Q: A tyrosine stands out in a loop of the target, a Roadblock/LAMTOR2 domain-containing protein from Herpetosiphon. The binder is a 92-residue minibinder.

Target sequence: MSDLEHLQSLVEDAFLEAPLMYANGFINGLGSTDAYTVLQTNGRAVAVVNMSLPVAKTLGQGLLAMIAAYEQQTGETVATLDQIHGR

Starting binder: SGEEQDQLQLRVFNFRVAARQFGKTQSPADLAKVEEARAILVNYAEARAKKKKVEKLKELVKEVIDNFKAGKPRKAFRAYMKLQMHAAVIFN

Backbone model:
């Protein structure tokens, strides 16, 4: 099984079994030894995710890189939440 | 608009939650909740997107449901990913 096929299987398993959350808002913060993200749906908190600082940094870099690649490939510009809300 | 796109994707997500639960239980009550979530999603799209795009949305929703009915959750999830990709561009 290739590394890509293994990763795809892990993602499928998680999507079938893990708790599901939709977020259209968030609050980030730092605790004493970790980072946290409060996920919001239409202004209501639906989850709090705590992450080690290296995990939070890596996730943020990965998400930005993924969106940049999408924009380059499609020619689209993904709006930020501030842009959507007119701020 | 970006707010319309976000609210569409919330409804696609709500459909996924109901469909996954039905896939696990196979109960008629859970299927009814899937159909309710499908109707909410389709009605939202019909009010805002072109007819041809909405018809493809309906086809993909049916594919998800059919695969969960058939006891094929991995295929159902792959159909869901196609649905999500179509929904992301339905208003273009």

How do they meet?

A: That tyrosine is the target's Tyr22. The binder's first helix runs past it and along target Met21 and Leu20. The binder's fourth helix faces a target helix carrying acidic Glu12 and Asp13 and hydrophobic Phe15 and Leu16. Every structure here is computed, and every gain, loss or lack of change is an estimate rather than a measurement. Each trial is compared with the reference, the best design so far.

Q: The first trial makes the binder replacements Asp6Glu, Gln7Glu and Arg74Ser. What happens?

A: The modelled interface deteriorates sharply, and no reliable pose emerges. In the reference, Asp6 hydrogen-bonds to target Tyr22 and Asn24, Gln7 hydrogen-bonds to target Asn42, and Arg74 forms salt bridges with target Glu12 and Asp13. Lengthening the first, charging the second and neutralizing the third could each do harm.

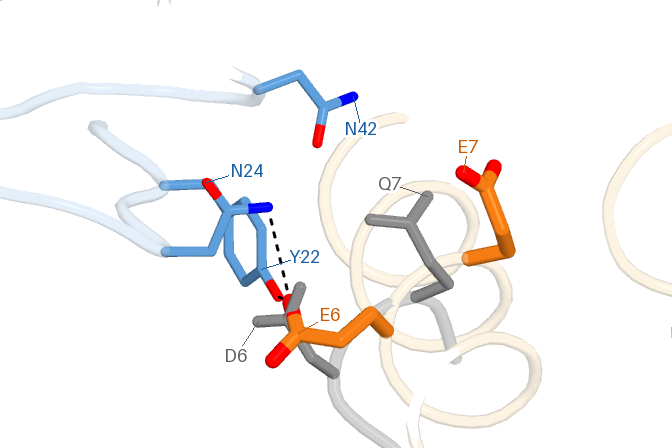
Asp6Glu and Gln7Glu near target Tyr22, Asn24 and Asn42, with old side chains gray, new ones orange and target residues blue. Dashes in these pictures mark polar contacts in a single prediction; some don't hold up in repeat predictions, and the text doesn't count them.

Q: What about Leu10Ile, Arg74Leu and Phe77Ile?

A: Again there is a large deterioration, with no dependable pose. Leu10 normally rests against target Tyr22 and Thr41, and Phe77 against target Glu12 and Phe15. Isoleucine branches closer to the backbone and may fit neither spot, while leucine cannot supply Arg74's charge. The effects cannot be separated.

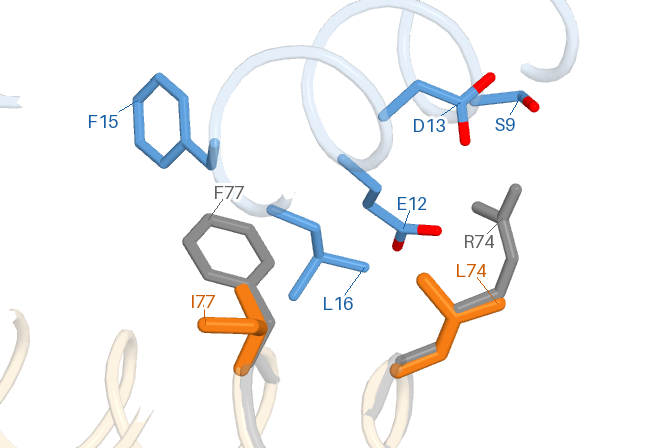
Phe77Ile and Arg74Leu near target Glu12, Asp13 and Phe15, with the variant overlaid on the earlier design's pose.

Q: And Glu3Arg, near the beginning of the first helix?

A: The modelled interface holds level. Glutamate only grazes target His85, whereas arginine lies against it, but this peripheral contact brings no evident benefit.

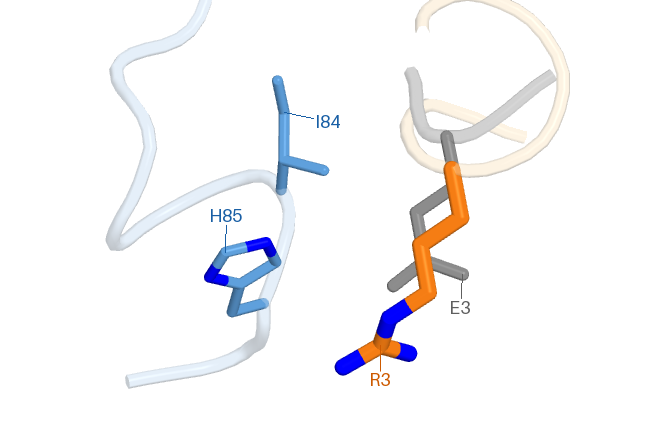
Glu3Arg beside target Ile84 and His85.

Q: How do Gln7Glu, Arg20Glu and Arg74Lys fare together?

A: They make the modelled interface much worse, leaving the binder's placement uncertain. In the reference, binder Arg20 hydrogen-bonds to the backbone of target Phe15, Leu16 and Ala18, where a helix gives way to a loop. Helix ends expose carbonyl oxygens, which suit arginine's donors and should disfavor glutamate. That is a plausible cause, though the contacts of Gln7 and Arg74 are also at stake.

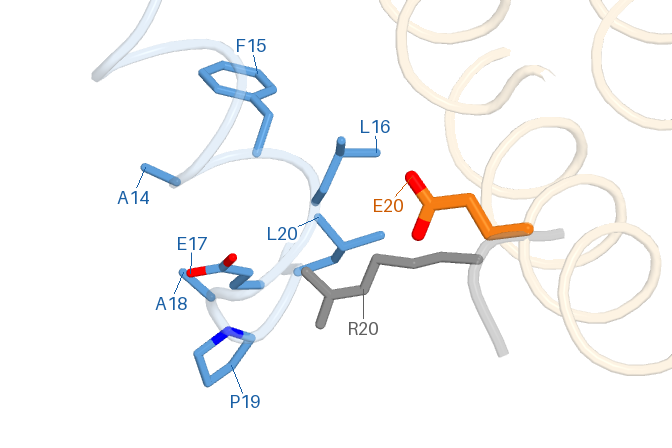
Arg20Glu beside the target stretch from Ala14 to Leu20.

Q: What does Glu3Thr do?

A: It makes no real difference. Threonine has no lasting contact with the target, and binder Arg16 comes away from target Phe15. With glutamate, arginine and threonine performing alike, position 3 seems to matter little. The starting design remains the reference.

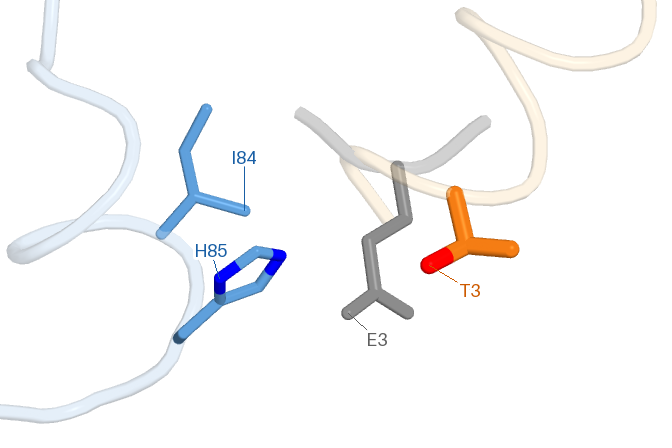
Glu3Thr near target Ile84 and His85.

Q: What comes of Arg16Asn, midway along the first helix?

A: The modelled interface improves, and this becomes the reference. Arginine lies against target Phe15 and Leu20, while the shorter asparagine merely brushes Leu20, so the contacts do not explain the gain. Perhaps a positive charge is awkward beside this hydrophobic patch.

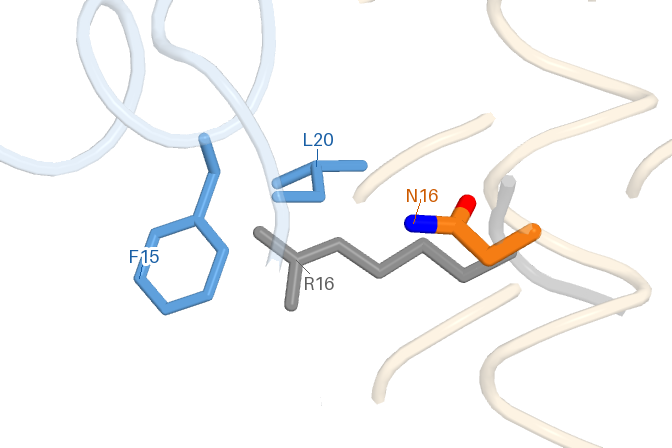
Arg16Asn beside target Phe15 and Leu20.

Q: How about Phe13His, one turn earlier?

A: This improves the modelled interface and is carried forward. Histidine sits against target Leu20, Met21 and Tyr22, just as phenylalanine does. A smaller, more polar ring might suit the loop's exposed backbone, but the unchanged partners leave the reason open.

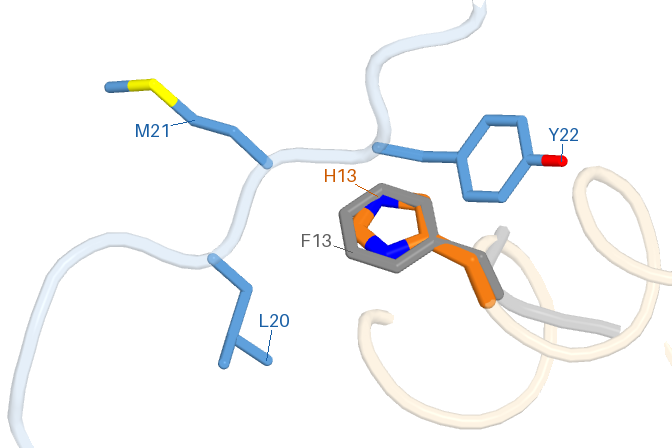
Phe13His against target Leu20, Met21 and Tyr22.

Q: And Ala88Gly, late in the fourth helix?

A: The modelled interface is essentially unchanged. Neither residue makes sustained contact with the target. Glycine tends to weaken helices, but no cost shows here, and the reference keeps alanine.

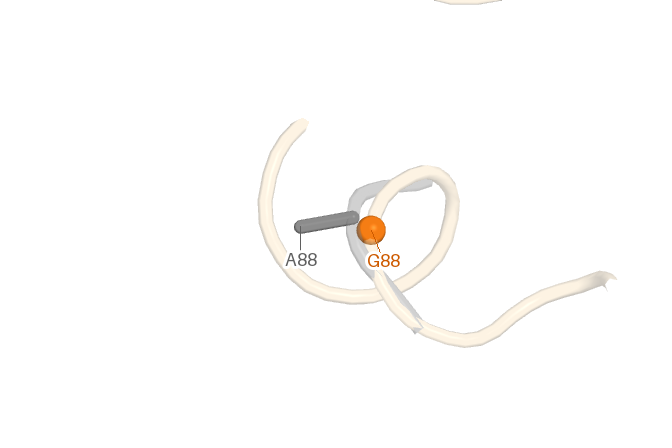
Ala88Gly, with no target residue near enough to draw.

Q: What follows from Val17Ala, in the first helix?

A: Neither improvement nor deterioration. Valine leans on target Leu20 and alanine scarcely reaches it, which suggests that this bit of packing is dispensable. The reference stays as it is.

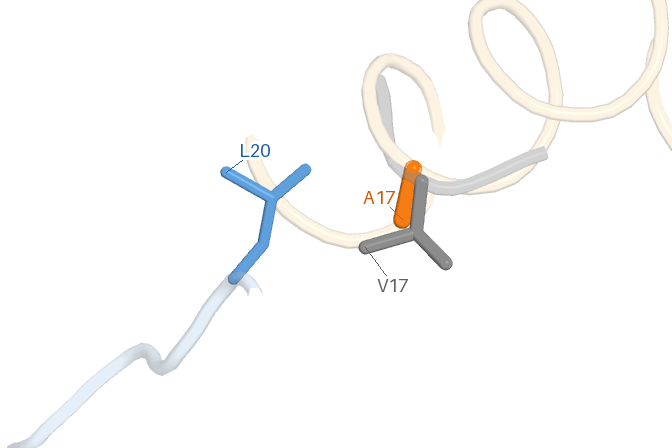
Val17Ala beside target Leu20.

Q: What if Asn16Trp, Val17Ala and Pro28Ala come together?

A: The modelled interface improves, and all three replacements enter the reference. Where asparagine just brushes target Leu20, tryptophan covers target Phe15, Leu16 and Leu20 and hydrogen-bonds to the backbone of Phe15. Binder Tyr80 also settles against Phe15. Ala17 again hardly reaches Leu20, and position 28, in the second helix, stays clear of the target.

Tryptophan's broad ring and NH donor make it the likeliest contributor, especially as Val17Ala alone is neutral. It is not tested alone, however, so Pro28Ala may share the credit.

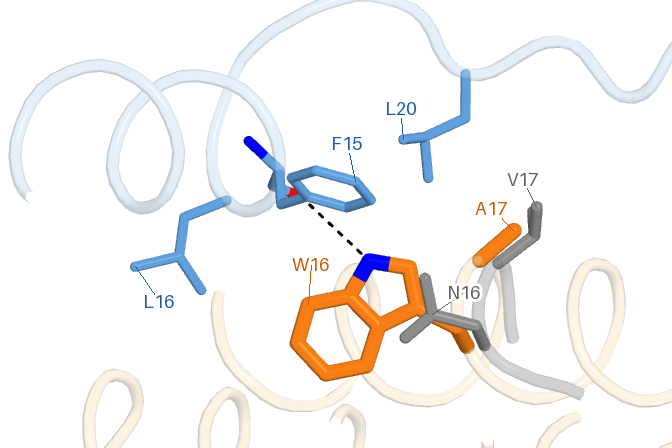
Asn16Trp and Val17Ala beside target Phe15, Leu16 and Leu20.

Q: What is the result of Gln7Asn, Gln9Ile and Trp16Glu?

A: A steep deterioration, with no trustworthy pose. Glutamate would put a charge where tryptophan covers the target's hydrophobic patch. Asparagine may be too short to keep Gln7's bond to target Asn42, and isoleucine reshapes the side chain resting on target Tyr22. Any of these could contribute.

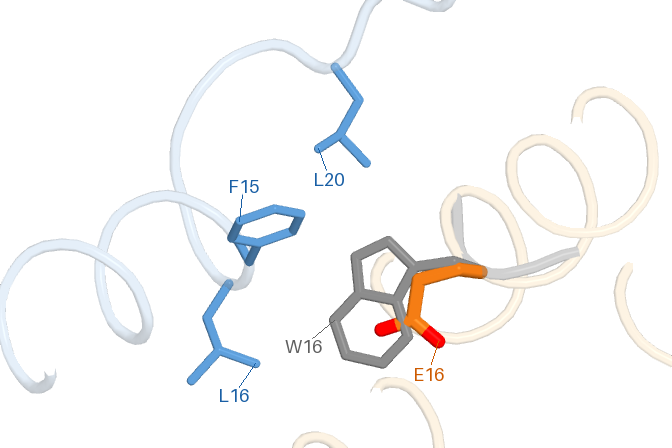
Trp16Glu near target Phe15, Leu16 and Leu20, with the variant superimposed on the earlier design's pose.

Q: And Glu63Lys in the third helix, with Met81Arg and Ala88Gly in the fourth?

A: The modelled interface stays about where it is. None of these positions engages the target consistently before or after, which probably explains why even a charge reversal passes unnoticed. None is kept.

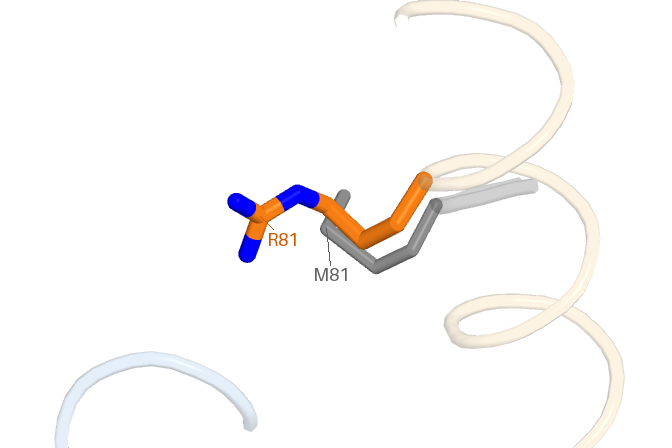
Met81Arg, with no target residue within drawing range.

Q: How does the design respond to Ala17Glu, Arg20Tyr and Phe77Leu?

A: The modelled interface deteriorates greatly. Tyr20 keeps packing and a backbone hydrogen bond at target Leu16 but loses arginine's other contacts, including its bonds to target Phe15 and Ala18. Binder Trp16 loses its hold on Phe15, and the salt bridge from binder Lys24 to target Glu17 disappears.

Meanwhile, Leu77 retains phenylalanine's partners and adds target Leu16, and the binder's new Glu17 only skims target Leu20. The losses point toward Arg20Tyr, without isolating it.

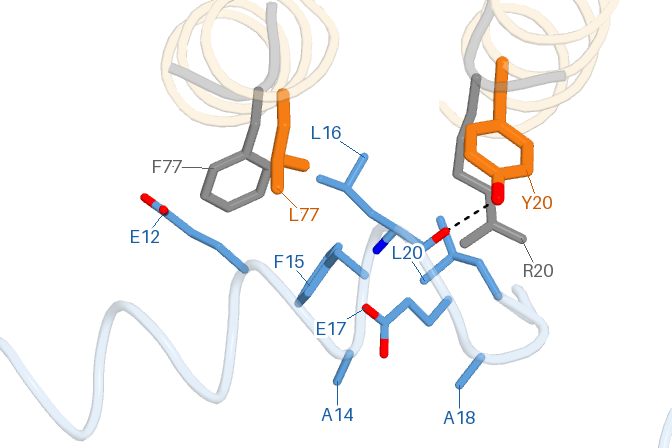
Arg20Tyr and Phe77Leu near target Glu12, Phe15, Leu16 and Ala18.

Q: What does Met81Arg do by itself?

A: It leaves the modelled interface much the same and is not adopted. Methionine has no regular partner on the target, and arginine reaches only the fringe of target Phe15, apparently too little to matter.

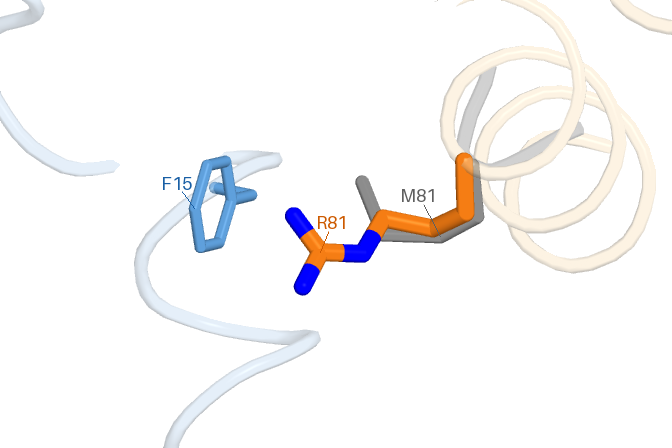
Met81Arg near target Phe15.

Q: And Arg20Thr by itself?

A: The deterioration is large. Threonine makes only glancing contact with target Phe15, Leu16 and Leu20. Arginine's backbone hydrogen bonds are gone, as is the bridge from binder Lys24 to target Glu17. This single replacement isolates position 20, and suggests that arginine's reach and donors secure the end of the target helix while steadying a neighboring contact.

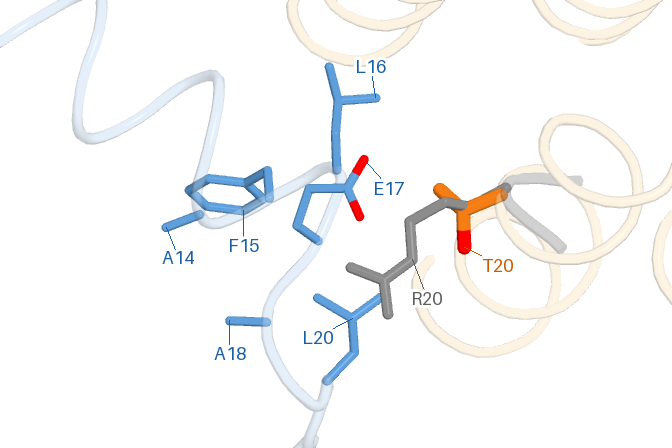
Arg20Thr beside target Phe15, Leu16, Ala18 and Leu20.

Q: What happens with Asp6Gly, Arg20Lys and Phe77Met?

A: The modelled interface deteriorates severely, and no convincing pose is found. Glycine has no side chain to offer target Tyr22 and Asn24, and methionine lacks the ring that meets target Phe15. Lysine keeps arginine's charge but not its flat, branched array of donors. With all three changed, lysine cannot be judged alone.

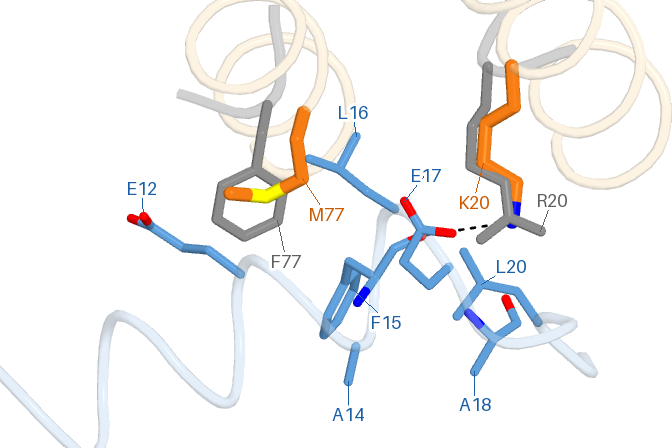
Arg20Lys and Phe77Met near target Glu12, Phe15, Leu16 and Ala18.

Q: Which design comes out best overall?

A: The one carrying Phe13His, Arg16Trp, Val17Ala and Pro28Ala. Its modelled interface is confidently predicted and far better than the starting one.

Final binder: SGEEQDQLQLRVHNFWAAARQFGKTQSAADLAKVEEARAILVNYAEARAKKKKVEKLKELVKEVIDNFKAGKPRKAFRAYMKLQMHAAVIFN

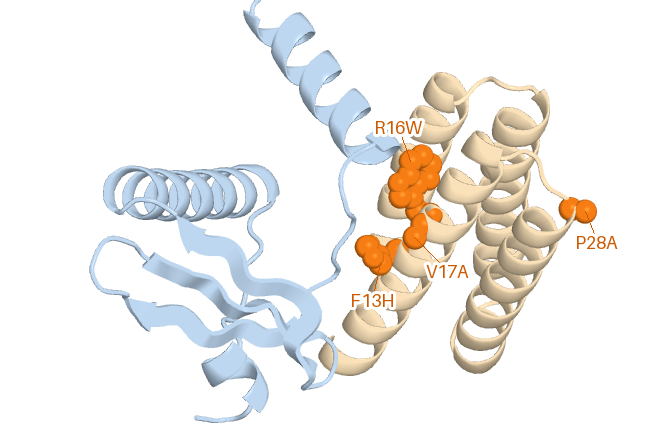
The whole final complex, with the target pale blue, the binder pale orange and side chains that differ from the start as orange spheres.

Q: What does this target want from a binder?

A: The predictions most clearly favor arginine at binder position 20, bonding to the target backbone at Phe15, Leu16 and Ala18. They favor histidine over phenylalanine at 13, against the target's loop. At 16, asparagine beats arginine, and the best design has tryptophan covering the hydrophobic patch. Binder Phe68, Pro73, Phe77 and Tyr80 add packing around target Phe15 and Leu16.

Around this core, the favored design pairs positive Arg74 and Lys24 with the target's acids. It also keeps Asp6 and Gln7 for hydrogen bonds, and Gln9 and Leu10 against target Tyr22. None of these is tested singly, so their individual importance is less certain.

Positions 3, 63, 81 and 88 tolerate the replacements tried, and 17 accepts valine or alanine. The predictions argue against giving up Arg20 and, more tentatively, against removing the charge at 74, placing an acid at 16 or altering several interface contacts at once.